Substitutions in a minibinder against nucleoside diphosphate kinase

The target is a nucleoside diphosphate kinase from Protostomia, possibly just one domain of the protein. The site is a mostly helical surface with both nonpolar and polar side chains, and the binder is a 73-residue miniprotein. All structures and outcomes here come from computation, and none reflects a measured affinity.

Target sequence: MQKLQLSLAIIKPHAVKNPVALSYIRNVIKNSFIVVKTRRICLEKETAEDFYKEHIQKFFFNRLITFMTSGSIDLHIISHTNAVKLWRKMLGPTKVYKAQFEEPNCLRGMFGISDTRNVAHGSDSVTSAEREIKFFFPEFSFYDWHTHDEITYRKGPIIFNHHLFQHVRKL

Starting binder: SELERILRPIPKGDAEEMLRLLEAGRFAEAVELLLKYTNTLNRVYMYYNRQRETDAGKRFMKALAPGLERGSQ

The predicted pose of the binder on its target:
């Protein structure tokens, strides 16, 4: 088995609020990835503005911030040998209209409402994943991951903890 | 009815049974049958969520969470 790649999944507020969507998305994540960390938070406005600061000049910026702070989000550090591409493939096209017509069974096709309410976020590269994980999980050590923790998840044994919604070492 | 339109994409026999259960207020049974039709279940959820202040909406929501938990096991 090749080394595990990391990505960041963010389940957006409208999907967290929808129990049918959330149940389905959580099953997809649990069954397709090793979940390294899970955290539920409600973003402060200032934190959301910092995360999305590259969009500050876009006409949709205020709508994006209002949406992303409108309820809880779920954050997952997910791992798989191809985590970045696999998660984004499962999400489907960013434009919900396109997802609904071209890939109706992807997550955005099934549960997307609009371009803003488009279900979830996935990191678009390994570099972006690292930056985004550091943003939301400053305690997460990439040094410890690469030198020790990755192999314990890849080789096992591990078990899924339903209360934490993450994989843990089996003892 | 709107429920009839929501249920139209699934096989007709299943749609008729689900409609009967929903109209009779037998929501736990309806949710169990809908688990294999995720898109339809989502639209039925949205239908009752828009009326969540009614008795029918409240009762549907109470049945939904346990059904989803059983289906995820």
């Amino acid at each position: 088995m090749q080394k595990l790649q990391l990505s960041l999944a963010i389940i957006k507020p409208h999907a967290v609020k929808n129990p049918v969507a959330l149940s389905y998305i959580r099953n997809v994540i649990k069954n397709s990835f090793i979940v390294v960390k899970t955290r539920r938070i409600c973003l402060e406005k200032e934190t959301a503005e910092d995360f999305y600061k590259e969009h500050i000049q876009k006409f949709f910026f205020n709508r994006l911030i209002t949406f992303m702070t409108s309820g809880s989000i779920d954050l997952h550090i997910i791992s798989h040998t191809n985590a970045v591409k696999l998660w984004r493939k499962m999400l489907g096209p960013t434009k919900v209209y396109k997802a609904q017509f071209e890939e109706p069974n992807c997550l955005r096709g099934m549960f997307g409402i609009s371009d803003t309410r488009n279900v979830a976020h996935g990191s678009d590269s390994v570099t972006s994943a690292e930056r985004e994980i550091k943003f939301f999980f400053p305690e997460f050590s990439f040094y410890d991951w690469h030198t020790h923790d990755e192999i314990t998840y890849r080789k096992g044994p591990i078990i899924f903890n339903h209360h934490l919604f993450q994989h843990v070492r089996k003892l | 009815s709107e429920l009839e339109r929501i249920l139209r994409p699934i096989p007709k026999g299943d749609a008729e049974e689900m409609l009967r259960l929903l109209e009779a207020g037998r929501f736990a049974e309806a949710v169990e049958l809908l688990l294999k039709y995720t898109n339809t279940l989502n639209r039925v959820y949205m239908y009752y969520n828009r009326q969540r202040e009614t008795d029918a909406g409240k009762r549907f929501m109470k049945a939904l969470a346990p059904g989803l938990e059983r289906g995820s096991q």

The site centers on target P19 and V20, with N18, S23, Y24, M110 and F111 around them. The starting binder meets it with T38, N39, L41, N42 and Y45 from helix 4, and L64 and L68 from helix 5. Each mutant is made from the running best and compared with it, beginning with the starting design.

1. L to Y at position 41 replaces a helix 4 leucine that rests against target V20. Predicted affinity decreases sharply, and the mutant cannot be placed reliably on the target. One possible reason is that tyrosine brings a hydroxyl into a nonpolar contact with no partner for it.

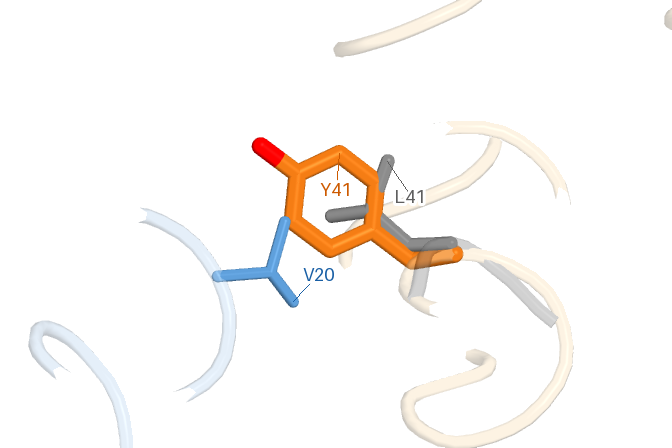
L to Y at position 41, overlaid on the earlier pose near target V20, with the old side chain gray, the new one orange and target residues blue. Here and below, any dashes link polar atoms that lie close in one sampled model; only those that persist from model to model count as bonds in the text.

2. This mutant combines T to L at position 38 with L to H at position 68. Binder T38 touches target Y24, M110 and F111, while binder L68 covers target P19, V20 and S23. The pair is computed to be strongly unfavorable. Leucine keeps the threonine's partners and adds target V20, but histidine makes no lasting contact, and binder Y45 loses target V20. The lost helix 5 packing is a plausible cause, though this mutant cannot separate the two substitutions.

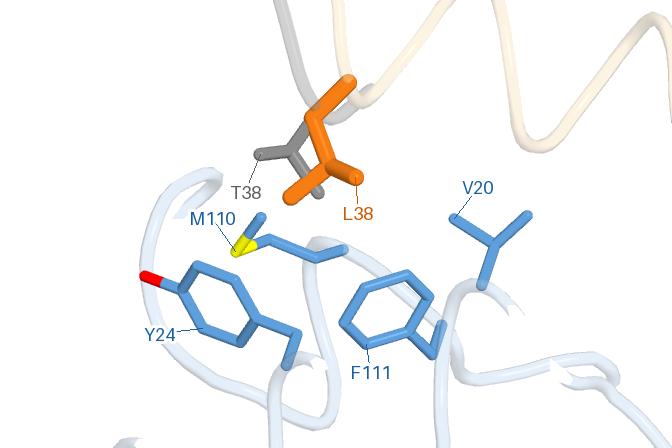
T to L at position 38, with target V20, Y24, M110 and F111.

3. N to S at position 42 shortens a helix 4 residue that hydrogen bonds to target N18 and lies against target F111. The substitution is predicted to impair binding severely. No dependable pose emerges, but serine may be too short to reach both partners.

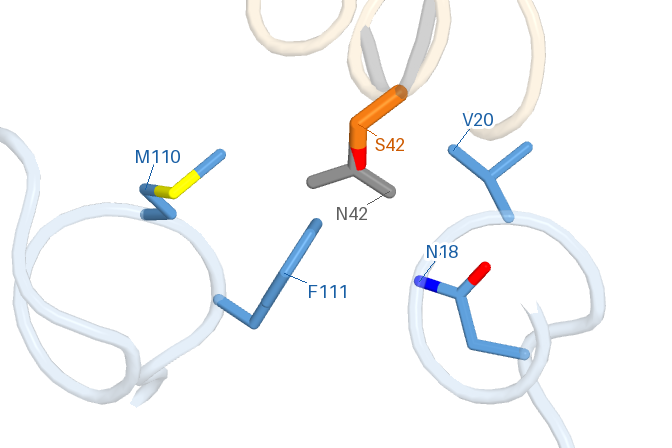
N to S at position 42, overlaid on the earlier pose near target N18, V20, M110 and F111.

4. N to E at position 42 puts a longer, charged side chain in place of the amide that meets target N18 and F111. Predicted affinity is much lower, and the binding geometry is uncertain. A carboxylate is costly to bury beside an aromatic ring and cannot donate a hydrogen bond, either of which could matter.

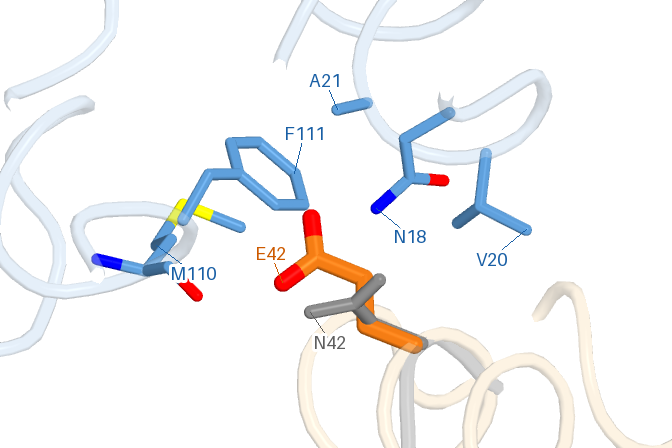
N to E at position 42, overlaid on the earlier pose near target N18, V20, M110 and F111.

5. L to F at position 68 makes the helix 5 contact with target P19, V20 and S23 aromatic. The calculation strongly disfavors it. Phenylalanine still reaches target V20 and S23 but loses P19, which suggests that shape matters here as well as hydrophobicity.

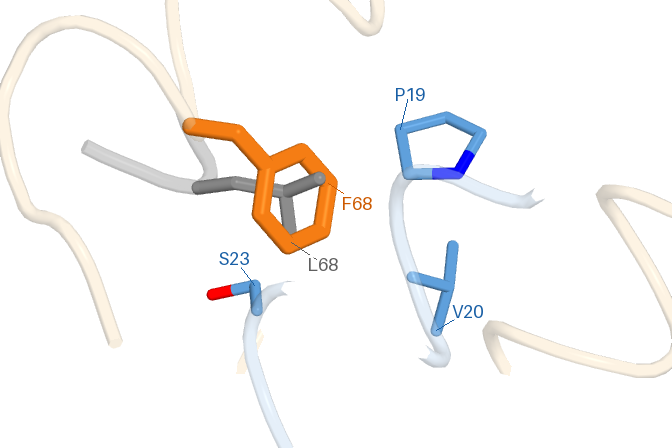
L to F at position 68, with target P19, V20 and S23.

6. L to H at position 68 now appears alone, replacing the leucine over target P19, V20 and S23. Predicted affinity decreases greatly, with no trustworthy bound arrangement. A polar ring probably covers proline and valine poorly. This substitution could account for mutant 2 by itself, so the effect of leucine at position 38 stays unknown.

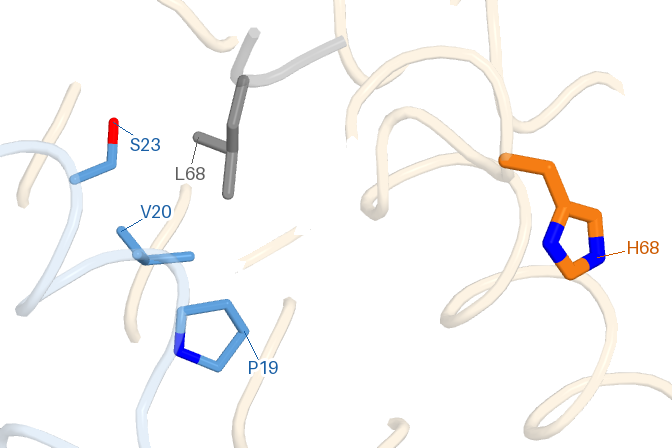
L to H at position 68, overlaid on the earlier pose near target P19, V20 and S23.

7. N to L at position 42 comes with Y to F at position 45, one turn along helix 4. The asparagine meets target N18 and F111, and the tyrosine lies across target N18, P19 and V20. Together they are predicted to impair binding greatly, and the new contacts cannot be assigned. Leucine's side chain cannot hydrogen bond to target N18, a likely cost, but the missing tyrosine hydroxyl may also contribute.

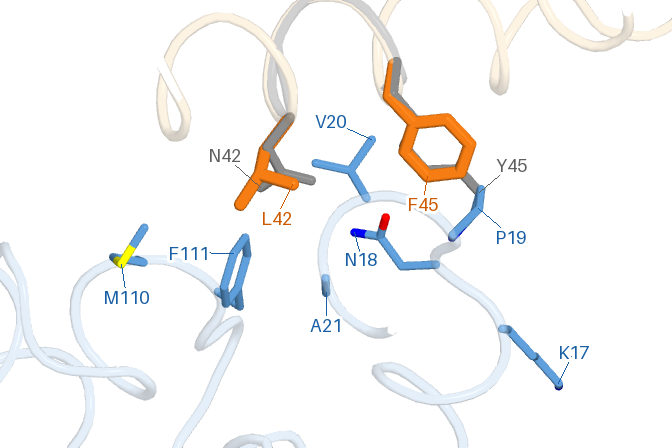
N to L at position 42 and Y to F at position 45, overlaid on the earlier pose near target N18, P19, V20 and F111.

8. T to F at position 38 is paired with N to F at position 42. The old residues share target F111, with the threonine also touching target Y24 and M110 and the asparagine bonding to target N18. The result is computed to be highly unfavorable, and no reliable complex is obtained. The two rings may crowd each other, or losing the amide may be enough.

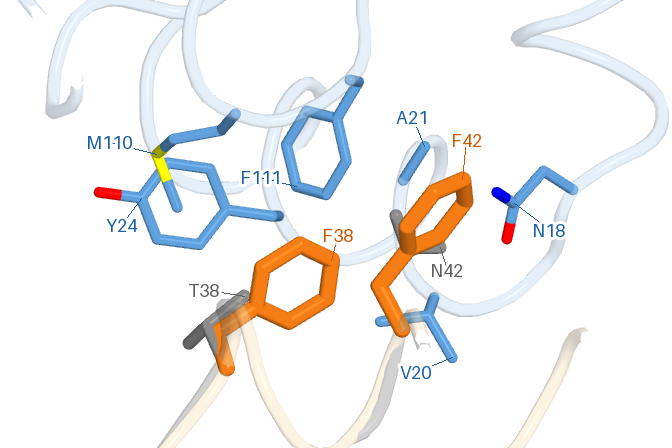
T to F at position 38 and N to F at position 42, overlaid on the earlier pose near target N18, Y24, M110 and F111.

9. Y to F at position 45 and L to F at position 68 alter two residues that both cover target P19 and V20. Predicted affinity is far lower, and the pose is unresolved. Phenylalanine at position 68 is already costly alone in mutant 5, so this says little about the tyrosine hydroxyl.

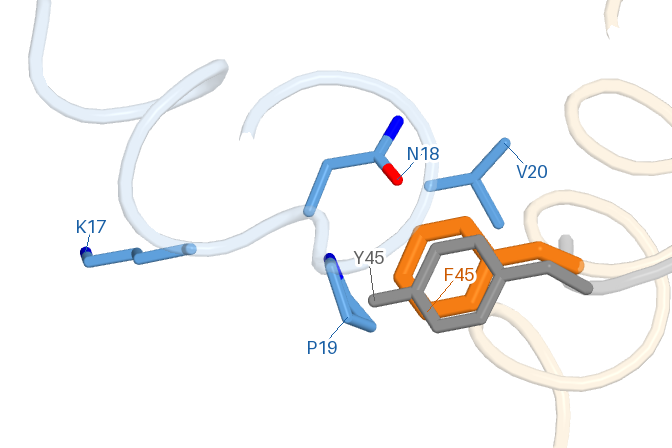
Y to F at position 45, with target K17, N18, P19 and V20.

10. N to A at position 39 trims a helix 4 residue that leans on target M110. The substitution is predicted to improve binding, and this mutant becomes the running best. Alanine only grazes target M110, and binder L64 loses target P19, so the contacts do not explain the gain. Removing a polar amide from beside methionine may help, as may alanine's preference for helices.

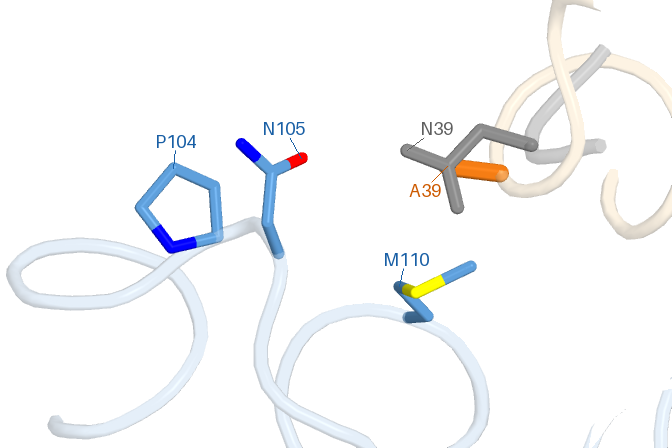
N to A at position 39, with target P104, N105 and M110.

11. L to I at position 41 swaps the leucine against target V20 for its isomer. This is heavily disfavored by the calculation. Isoleucine hardly reaches the valine, probably because branching next to the backbone puts its bulk in a different place.

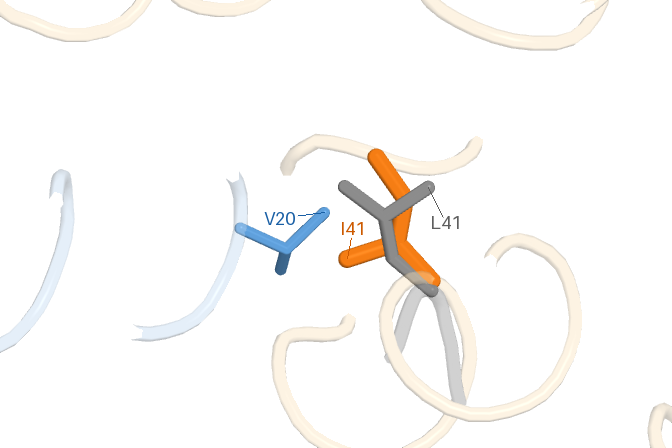
L to I at position 41, with target V20.

12. T to P at position 38 replaces the threonine that touches target Y24, M110 and F111. Predicted affinity increases, so P38 joins A39 in the running best. Proline keeps target Y24 and M110 but gives up F111, while binder S72 gains a backbone hydrogen bond to target K30. The rigid, nonpolar ring may suit this patch and subtly adjust how the binder sits.

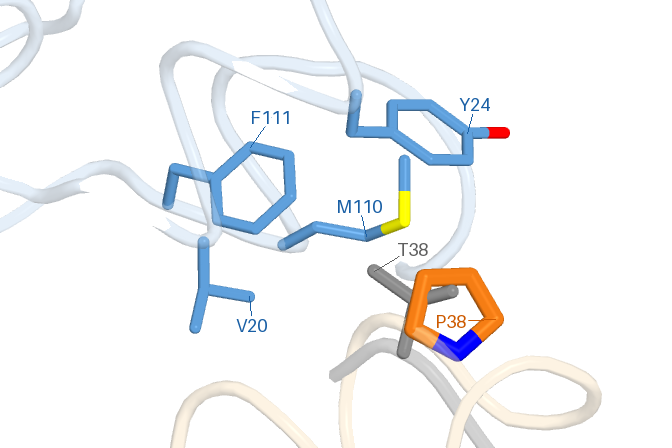
T to P at position 38, with target V20, Y24, M110 and F111.

13. A to L at position 65 is combined with S to N at position 72. Binder A65, in helix 5, has no persistent target contact, and binder S72, in the terminal loop, makes the backbone hydrogen bond to target K30. Predicted affinity is essentially unchanged, and neither substitution is kept. Leucine just brushes target P19, and asparagine bonds to target S23 instead of K30, which looks like an even trade.

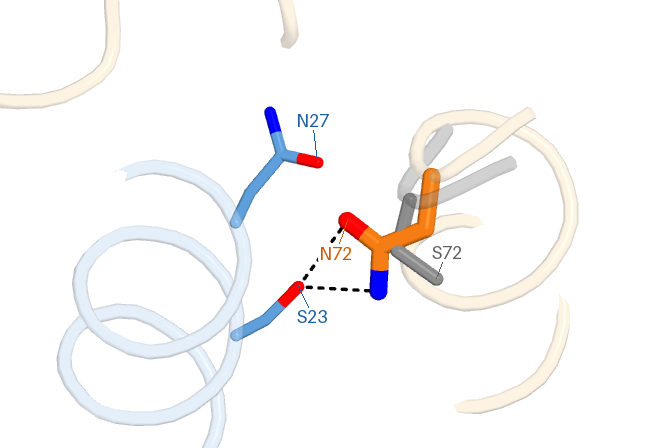
S to N at position 72, with target S23 and N27.

14. L to F at position 41 and S to Y at position 72 replace the leucine on target V20 and the serine bonded to target K30. The pair is favored by the calculation, and both enter the running best. Phenylalanine keeps target V20, tyrosine trades the K30 bond for packing along target S23, Y24 and N27, and binder L64 regains target P19. The tyrosine's broader contact is a plausible reason, but neither substitution is tested alone. Since a ring fits at position 41 here, the hydroxyl looks a likelier problem than size in mutant 1.

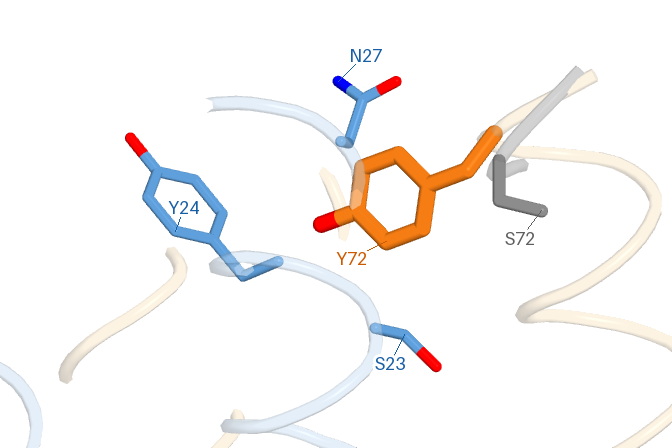
S to Y at position 72, with target S23, Y24 and N27.

15. A to G at position 39 accompanies M to L at position 46, both in helix 4. In the running best, the alanine sits against target M110 and the methionine skims target N18 and I113. The pair is computed to be about neutral and is not carried forward. Glycine has only a glancing contact with target M110, and leucine has no consistent partner, suggesting that both positions are peripheral.

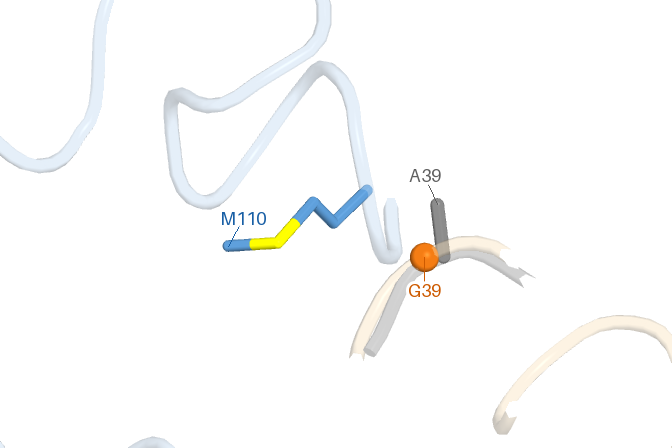
A to G at position 39, with target M110.

16. L to M at position 68 puts an unbranched side chain where leucine covers target P19, V20 and S23. Predicted affinity is lower, so leucine stays. Methionine retains only target S23. As with phenylalanine and histidine, the likely problem is a poorer fit over the target's proline and valine.

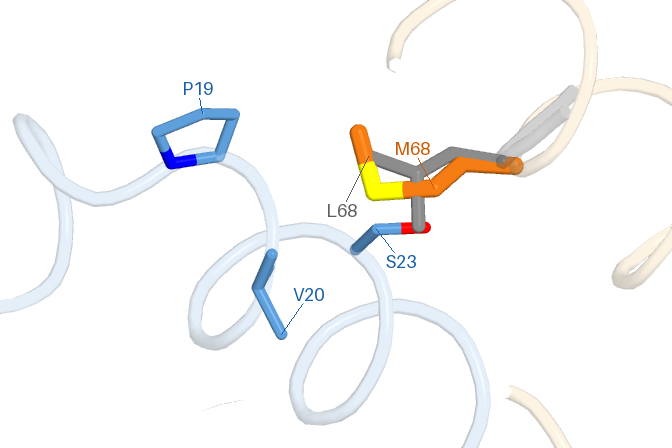
L to M at position 68, with target P19, V20 and S23.

17. A to V at position 39 comes with N to D at position 49, further along helix 4. The alanine contacts target M110, while the asparagine has no regular target partner. Predicted affinity stays about the same, and so does the running best. Valine maintains the methionine contact and aspartate gains none, consistent with an interface that has changed little.

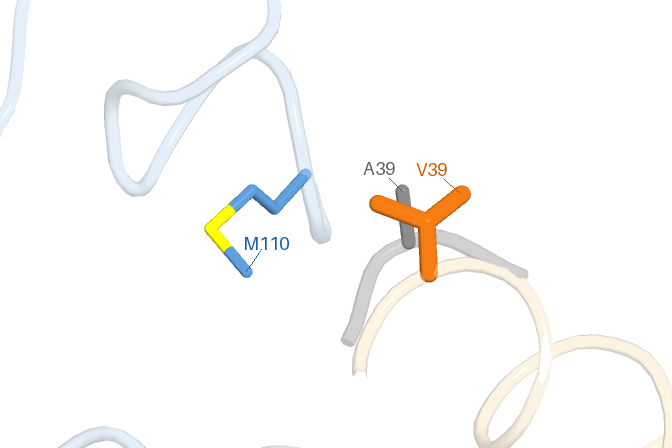
A to V at position 39, with target M110.

18. Y to T at position 45 replaces the ring lying across target N18, P19 and V20. The substitution is predicted to impair binding severely and is not kept. Threonine reaches only target V20, and binder L64 loses both target P19 and V20. The tyrosine probably both covers this patch and helps seat helix 5.

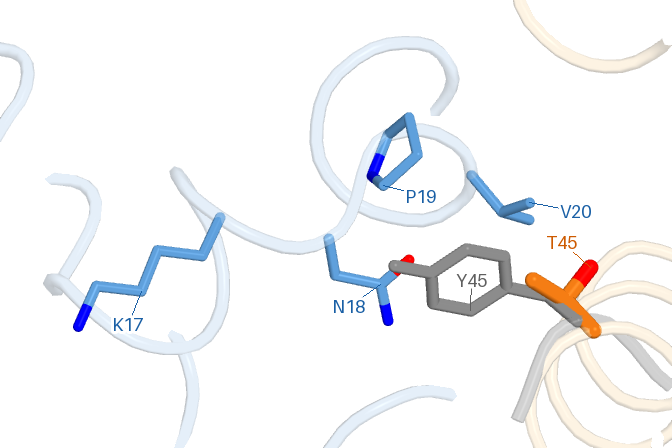
Y to T at position 45, with target K17, N18, P19 and V20.

The best design overall is mutant 14, which carries T to P at position 38, N to A at position 39, L to F at position 41 and S to Y at position 72. Its predicted affinity is much higher than that of the start. Its interface is modelled with confidence and includes a backbone hydrogen bond between binder Q73 and target K30.

Final binder: SELERILRPIPKGDAEEMLRLLEAGRFAEAVELLLKYPATFNRVYMYYNRQRETDAGKRFMKALAPGLERGYQ

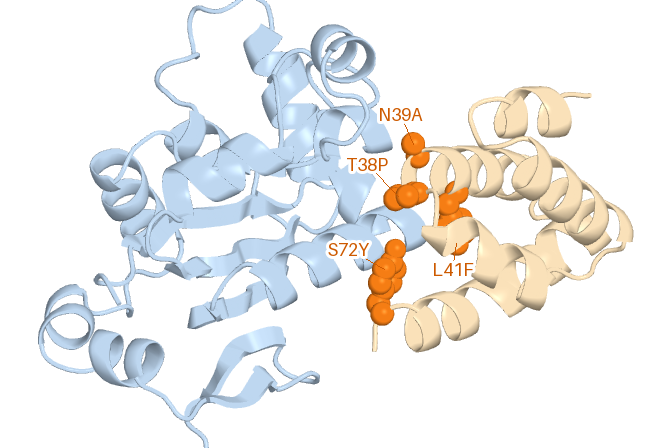
The final complex, with the target pale blue, the binder pale orange and side chains that differ from the start as orange spheres.

The predictions favor a binder that closely covers target P19 and V20 while hydrogen bonding to target N18. Binder positions 41, 42, 45 and 68 carry this core, supported by L64, which is never varied. The preferred side chains are asparagine at 42, a large ring such as tyrosine at 45, and leucine at 68. Position 41 takes leucine or, at least alongside binder Y72, phenylalanine.

Around that core, the calculations favor proline at position 38 against target Y24 and M110, and a small residue without a polar side chain at 39. Tyrosine at 72, tested only with binder F41, extends the interface toward target N27. The predictions argue against tyrosine or isoleucine at 41, serine or glutamate at 42, threonine at 45, and phenylalanine, histidine or methionine at 68.